# Redesigning an antibody against a plant ACT-like domain

The binder, an antibody Fv, covers an acidic helix, a neighbouring loop and part of a second helix on the ACT-like domain of a commelinid plant bHLH transcription factor.

Target: MSIIADASTYIKDLKQKIARLNQEIASAEDADNSPLVSVEALETGFLINVFVDNSSPGLLASILEAFDHLGLTVLEARASCTGTFRLEAVGGEADDEGLINAYAVEQAVLQAIRNYP

Starting design: VH: DVQLQESGPSLVKPSQTLSLTCSVTGDSVTRGQWSWIRKFPGNRLEYMGYVTRLGSTGYNPSLKSRISITRDTSKNQYYLDLNSVTTEDTATYYCANLFKGYWGQGTLVTVSA VL: DIVLTQSPATLSVTPGNSVSLSCRASQSISDTLHWYQQKSHESPRLLIKAASTLMSGIPSRFSGSGSGTDFTLSINSVETEDFGMYFCQQHVGLPPTFGGGTKLEIK

The two are predicted to dock like this:
């Protein structure tokens, strides 16, 4: 399989995962279920989506501190802070022999949101 | 393989500062989260605090006014300072990376006049 | 803080028999519960990660089960080298916390 085909397949898979997560977030917005954190394990990292009803200036920093605490390197991130807060991030360097999984990432992010003043 | 080794005094007088060093080999203190944990007589374990890859720290609230955790990346070491100790601080102190399952062998520190 | 409650505090067993040690979390931690063994004057040794995954080099007589709040470490046919302290540990709720431990001793 060519390098271009491999990259195309990876991008397609990520787009499908992002679309699924965005539909879950949209459903939570209709049900008023904030905050919403979704974490999916990838082959070499995590796909992280966050939605919070009310954006605030320090919320992104609090979440990035949680990533630092877990030892995750942010490979890609998109954040929107206009009214509501949305974050789409890919965190890498997950170690298969390490003791951090998707649930641990989700809980750390939720705790960062809940403990943010 | 990764090894963590605690070093420092085994006896500290009340009101002094307890200072310990963790020397890390086989990994870098700039990677992941590095912590101090102590085991009291009676085998109760207490998480004391951490320093992260970016140099941020977090401390157990019960120790917040007395504890400092720092690192020296050039020596691949990180440190514990615990101020104003009392006999209740007598414990075996471990350096650890809980997210990788790494532990030092532990060092017993007795606080006694 | 997430409280981990281990029982029993002490477990006396004749070598060759099997035992089970319990760890209960004060709130769900999914399967993110880790088990350690600590013998006198040694560093803690990770036996089982994430409730049931046996670490490399650990004898197969050790096994773990559970999810949510109730977790069990089982030792099938205890050997004399297995006596010591066992504790559970979590780090999905911050701060990381530990169980109070179970001492496994010869009957």
């Amino acid at each position: 399989m060519s390098i271009i085909a491999d990259a195309s397949t990876y991008i397609k898979d990520l787009k499908q995962k992002i679309a699924r997560l965005n539909q879950e977030i949209a459903s939570a917005e209709d049900a008023d279920n904030s905050p919403l954190v979704s974490v999916e394990a990838l082959e070499t990292g995590f796909l992280i989506n966050v939605f919070v009803d009310n954006s605030s200036p320090g919320l992104l920093a609090s979440i990035l501190e949680a990533f630092d605490h877990l030892g995750l390197t942010v490979l890609e991130a998109r954040a929107s802070c206009t009214g509501t807060f949305r974050l789409e991030a890919v965190g890498g360097e997950a170690d298969d022999e390490g003791l951090i999984n998707a649930y641990a990432v989700e809980q750390a992010v939720l705790q960062a949101i809940r403990n943010y003043p | 393989d990764v090894q963590l080794q605690e070093s420092g005094p085994s006896l500290v007088k009340p009101s002094q500062t307890l200072s310990l060093t963790c020397s890390v080999t086989g990994d870098s203190v700039t990677r992941g989260q590095w912590s101090w944990i102590r085991k009291f007589p009676g085998n109760r374990l207490e998480y004391m605090g951490y320093v992260t890859r970016l140099g941020s720290t977090g401390y157990n609230p019960s120790l917040k006014s007395r504890i400092s955790i720092t690192r020296d990346t050039s020596k691949n070491q990180y440190y514990l300072d615990l101020n104003s100790v009392t006999t209740e601080d007598t414990a075996t102190y471990y350096c650890a990376n809980l997210f990788k399952g790494y532990w030092g062998q532990g060092t017993l520190v007795t606080v006694s006049a | 803080d997430i409280v981990l409650t281990q029982s029993p505090a002490t477990l006396s067993v004749t070598p060759g028999n099997s035992v089970s040690l319990s760890c209960r979390a004060s709130q769900s931690i999914s399967d993110t519960l880790h088990w350690y063994q600590q013998k006198s004057h040694e560093s803690p040794r990770l036996l089982i990660k994430a409730a049931s995954t046996l670490m490399s080099g650990i004898p197969s007589r050790f096994s773990g089960s559970g999810s949510g709040t109730d977790f069990t470490l089982s030792i099938n046919s205890v050997e004399t080298e297995d006596f010591g302290m066992y504790f559970c540990q979590q780090h999905v709720g911050l701060p990381p916390t530990f169980g109070g431990g179970t001492k496994l001793e010869i009957k």

All structures and binding effects here are computed, not measured. Numbering runs sequentially along each chain. Binder residues are marked heavy-chain or light-chain; unmarked residues are the target's. The parent is the best design so far, initially the starting one.

## Heavy-chain Y50F; light-chain T32N, H34F

Problem: How do these CDR changes affect binding?

Solution: Predicted binding is far weaker, so the parent stays. The original residues pack against His69, Tyr103 and Leu99, respectively. The variant has no reliable pose, leaving the cause unclear.

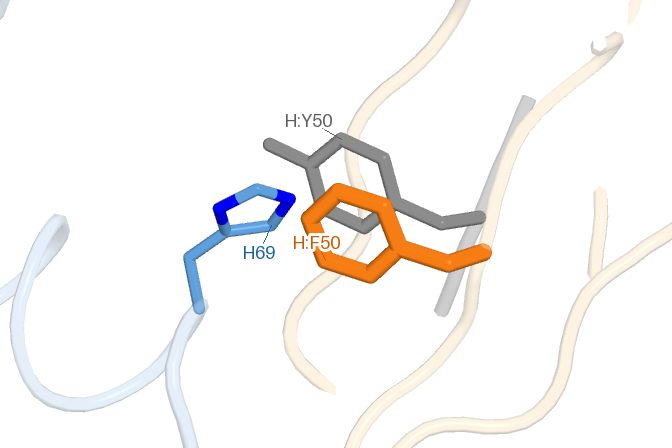
Heavy-chain Y50F near His69, laid onto the parent's pose, with the old side chain gray, the new orange and target residues blue. Dashes in these pictures mark polar contacts in a single prediction; the text counts only contacts that most of the models share.

## Heavy-chain T52S, L54F; light-chain H34R, K49R

Problem: What follows from this set, which adds arginines?

Solution: The design is predicted to bind far worse and is dropped. In the parent, heavy-chain Thr52 and Leu54 meet Asp68, while light-chain His34 and Lys49 flank Leu99. Arginines might crowd that leucine, but no dependable pose confirms this.

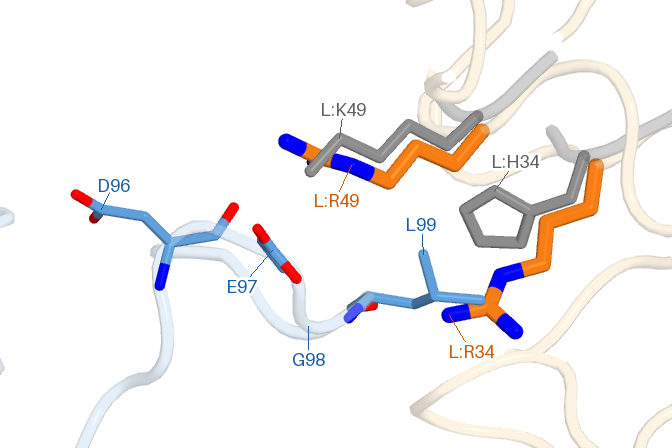
Light-chain K49R and H34R, laid onto the parent's pose, near Asp96, Glu97 and Leu99.

## Heavy-chain Y50L, R53I, F99Y

Problem: How does this heavy-chain combination fare?

Solution: Predicted binding is much weaker; the parent remains. Originally, heavy-chain Tyr50 and Phe99 both pack against His69, and heavy-chain Arg53 grazes Asp68. The variant cannot be placed confidently, so no single change takes the blame.

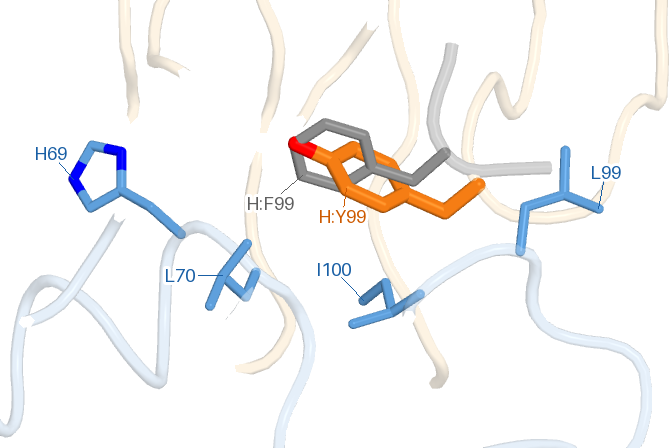
Heavy-chain F99Y with His69, Leu70, Leu99 and Ile100.

## Heavy-chain T52R, F99W, G101Y; light-chain H34Y

Problem: What happens when every replacement is larger?

Solution: This design is predicted to bind much worse and is discarded. Heavy-chain Phe99 and Gly101 and light-chain His34 originally surround Leu99. Bigger rings may not fit there, though the pose is too uncertain to tell.

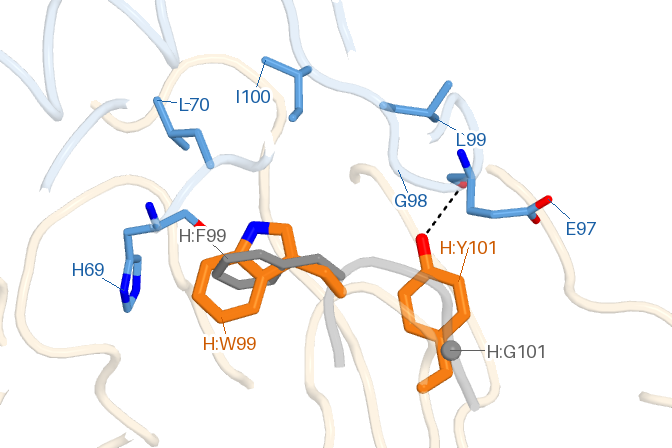
Heavy-chain F99W and G101Y near Leu70, Leu99 and Ile100.

## Heavy-chain R53F, G101Y; light-chain V92I

Problem: What does extra hydrophobic surface do?

Solution: Predicted binding is far weaker, and the parent stands. Heavy-chain Arg53 and Gly101 originally only brush the target, while light-chain Val92 rests on Tyr103, Ala104 and Gln107. Without a trustworthy new pose, the loss is unexplained.

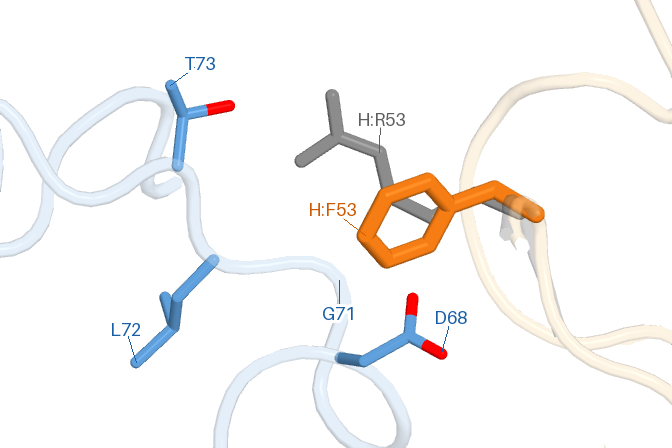
Heavy-chain R53F, laid onto the parent's pose, near Asp68, Leu72 and Thr73.

## Light-chain V92N, L94F

Problem: How does this CDR-L3 pair compare?

Solution: It is predicted to bind far worse and is set aside. Light-chain Leu94 originally packs against His69. Polar asparagine may be a poor substitute for light-chain Val92 against Tyr103 and Ala104, although no convincing pose emerges.

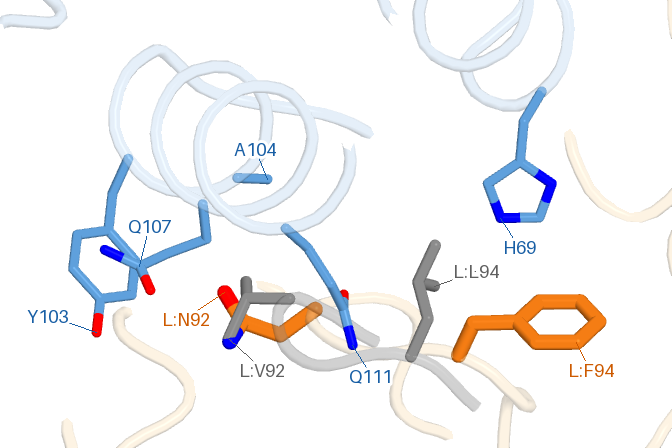
Light-chain V92N and L94F with His69, Tyr103, Ala104 and Gln111.

## Heavy-chain T52K, L54H, K100H; light-chain V92W

Problem: What comes of altering these loops together?

Solution: Predicted binding is much weaker, leaving the parent in place. The changes remove heavy-chain Thr52, which hydrogen-bonds to Asp68, and heavy-chain Lys100, which forms a salt bridge with Asp95. The new arrangement is unresolved.

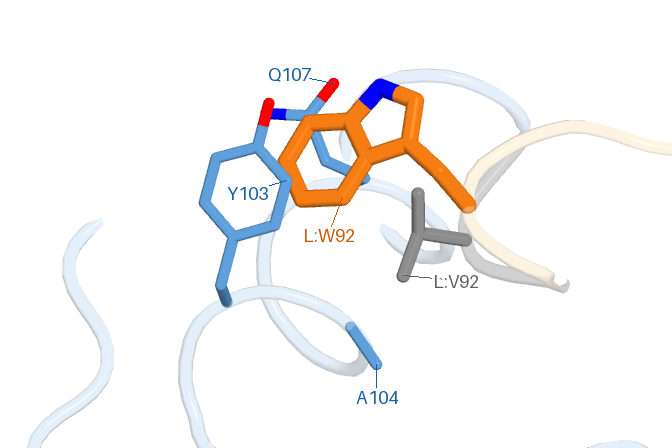
Light-chain V92W, laid onto the parent's pose, near Tyr103, Ala104 and Gln107.

## Heavy-chain Y50N; light-chain L94Y

Problem: What if one tyrosine leaves and another arrives?

Solution: Predicted binding is about the same, so the parent is retained. Both positions stop packing against His69, while heavy-chain Thr52 begins to, perhaps compensating in part.

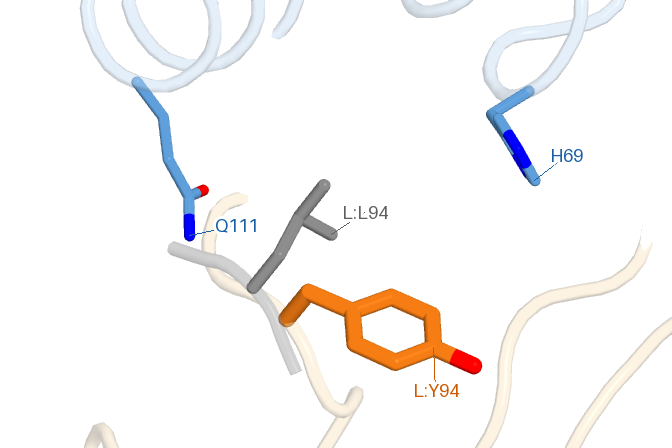
Light-chain L94Y with His69 and Gln111.

## Heavy-chain S56R; light-chain S30E

Problem: What happens when these serines become charged?

Solution: The design is predicted to bind better and becomes the parent. Heavy-chain Ser56 only skims Glu65 and Asp68; arginine packs against the former and forms a salt bridge with the latter. Light-chain Glu30 preserves packing on Tyr103. Charge pairing plausibly helps, though neither change is tested alone.

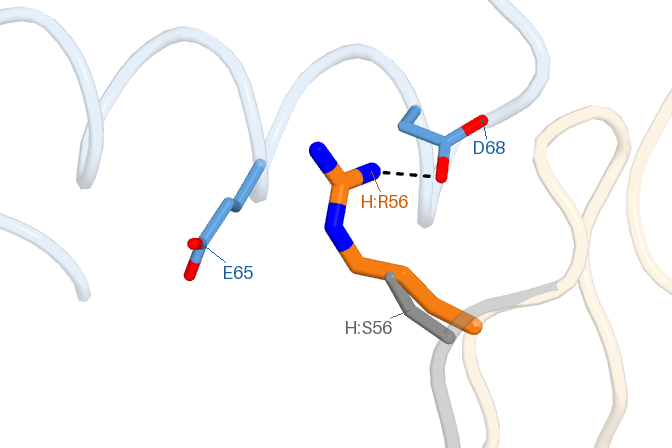
Heavy-chain S56R with Glu65 and Asp68.

## Heavy-chain G101A; light-chain T32G, H91N, L94Y

Problem: How does this mix of sizes fare?

Solution: Predicted binding is stronger, and all these changes carry forward. Light-chain Asn91 loses packing on Leu99 but keeps the hydrogen bond to its backbone, and light-chain Tyr94 maintains packing on His69. Heavy-chain Ala101 and light-chain Gly32 make little contact.

New hydrogen bonds join heavy-chain Tyr50 to His69, and light-chain Asp31 and the light-chain Ile29 backbone to Asn101. The smaller light-chain residues may let CDR-L1 settle against Asn101.

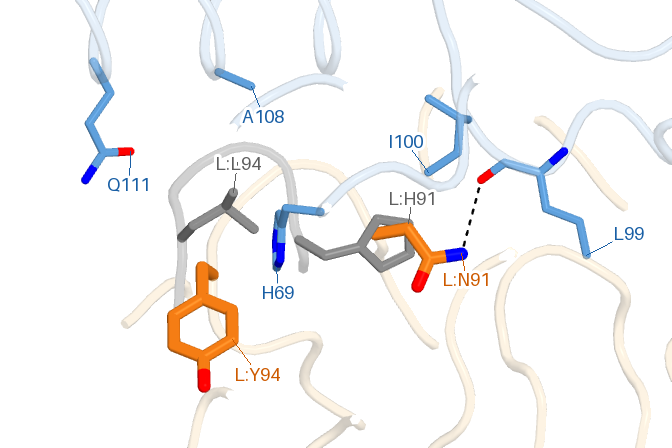
Light-chain H91N and L94Y with His69, Leu99, Ile100 and Gln111.

## Heavy-chain R53K; light-chain D31L

Problem: What results from swapping a base and removing an acid?

Solution: The design is predicted to bind far worse and is dropped. Heavy-chain Lys53, like arginine, makes only glancing contact. Leucine cannot reproduce light-chain Asp31's hydrogen bond to Asn101, and the bonds from light-chain Ile29 and Asn91 also disappear. Losing this polar network likely matters.

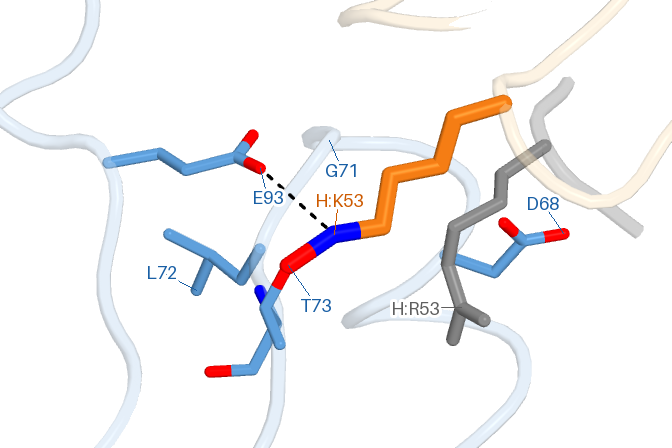
Heavy-chain R53K near Asp68, Leu72 and Thr73.

## Heavy-chain R56Y, F99S; light-chain S28L, K49R

Problem: How do these CDR and framework changes combine?

Solution: Predicted binding is far weaker; the parent stays. Tyrosine cannot supply heavy-chain Arg56's salt bridges, now with both Glu65 and Asp68. Serine offers less surface than heavy-chain Phe99 to Leu70 and Ile100. Either could matter, but no reliable pose is available.

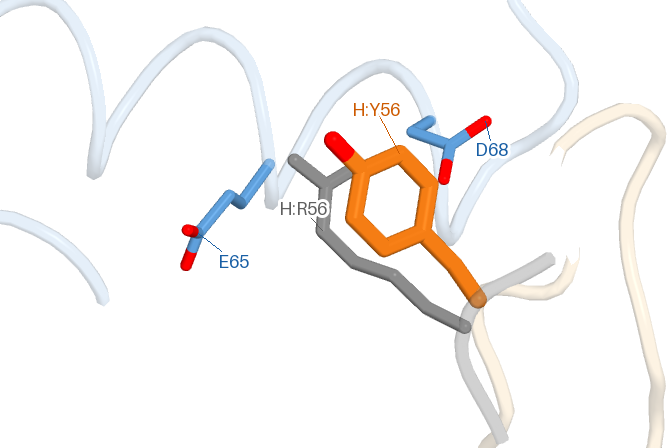
Heavy-chain R56Y, laid onto the parent's pose, near Glu65 and Asp68.

## Heavy-chain R56S, L98I; light-chain G32S, Y94F

Problem: What happens when a serine returns alongside subtler changes?

Solution: It is predicted to bind much worse and is discarded. Heavy-chain Ser56 replaces the salt bridges with a hydrogen bond to Asp68, probably a poor trade. Light-chain Phe94 loses His69, and light-chain Ser32 bonds to Asn101 while light-chain Ile29 lets go. Heavy-chain position 98 remains peripheral.

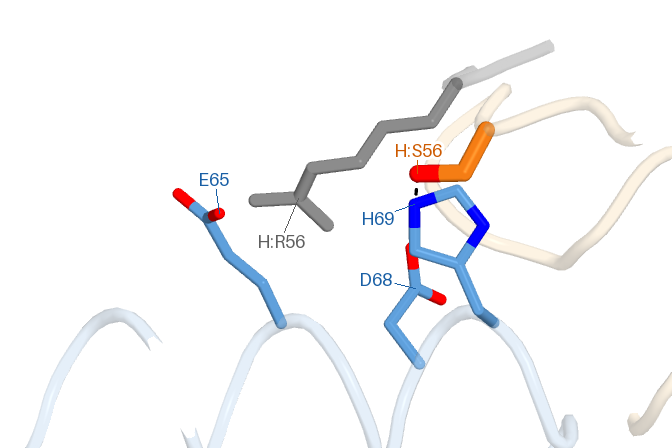
Heavy-chain R56S with Glu65, Asp68 and His69.

## Heavy-chain Y50D, F99Y; light-chain E30L

Problem: How does this exchange of acids and rings fare?

Solution: Predicted binding is weaker, so the parent remains. Heavy-chain Tyr99 and light-chain Leu30 preserve their packing, and the former adds a backbone hydrogen bond with Leu99. Heavy-chain Asp50, however, gives up tyrosine's hydrogen bond and packing with His69. This may cost more now than with Y50N, whose parent lacks that bond.

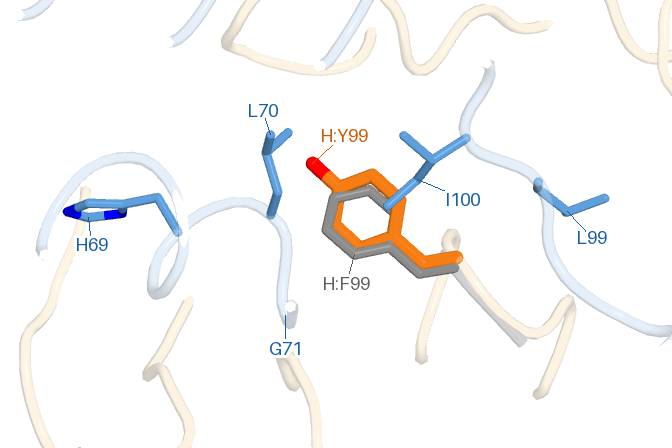
Heavy-chain F99Y with Leu70, Leu99 and Ile100.

## Heavy-chain L98R, F99H; light-chain P96A

Problem: What does a more polar CDR-H3 do alongside a proline replacement?

Solution: The design is predicted to bind better and is kept. Heavy-chain Leu98 only grazes Leu99, whereas arginine hydrogen-bonds to His69's backbone. Heavy-chain His99 trades packing on Leu70 for a bond to its backbone, while packing against Leu99 and Ile100. Heavy-chain Asn97 gains a bond to Asp95; light-chain position 96 makes no steady contact either way. Supplying donors to backbone oxygens plausibly helps, though the changes are not separated.

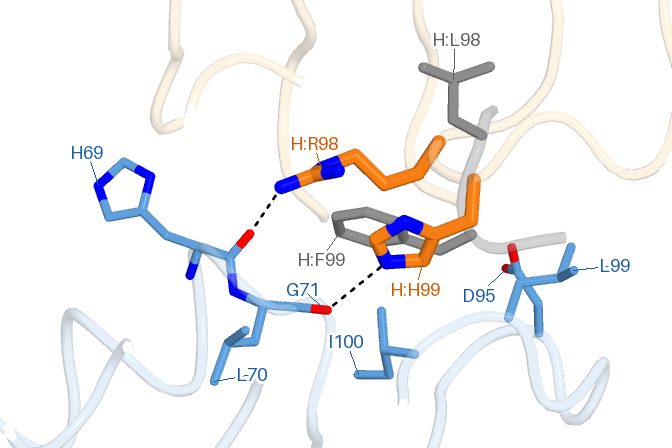
Heavy-chain F99H and L98R with His69, Leu70, Asp95, Leu99 and Ile100.

## What this target wants

This last design is the best overall. It is predicted to bind far better than the start, with a confidently modelled interface.

Final design: VH: DVQLQESGPSLVKPSQTLSLTCSVTGDSVTRGQWSWIRKFPGNRLEYMGYVTRLGRTGYNPSLKSRISITRDTSKNQYYLDLNSVTTEDTATYYCANRHKAYWGQGTLVTVSA VL: DIVLTQSPATLSVTPGNSVSLSCRASQSIEDGLHWYQQKSHESPRLLIKAASTLMSGIPSRFSGSGSGTDFTLSINSVETEDFGMYFCQQNVGYPATFGGGTKLEIK

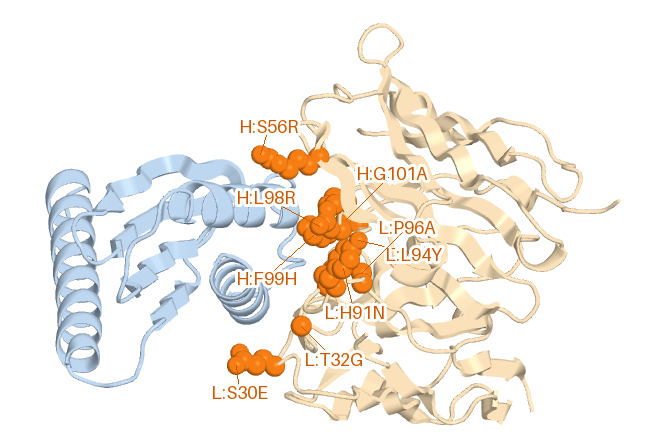
The final complex, with the target pale blue, the binder pale orange and changed side chains as orange spheres.

The predictions favor heavy-chain Arg56 against Glu65 and Asp68, supported by heavy-chain Thr52 and Leu54. Around His69 and Leu70, they favor hydrogen-bond donors: heavy-chain Tyr50, Arg98 and His99.

Leu99 suits packing from light-chain His34 and Leu46, plus a polar partner for its backbone, such as light-chain Asn91. Asn101 suits light-chain Asp31's hydrogen bonding, while Tyr103 and Ala104 suit compact, hydrophobic light-chain Val92.

The predictions discourage removing heavy-chain Arg56's charge, making light-chain position 31 hydrophobic, or placing bulky residues at light-chain 34 and heavy-chain 101. Because every change comes with others, these preferences remain inferences.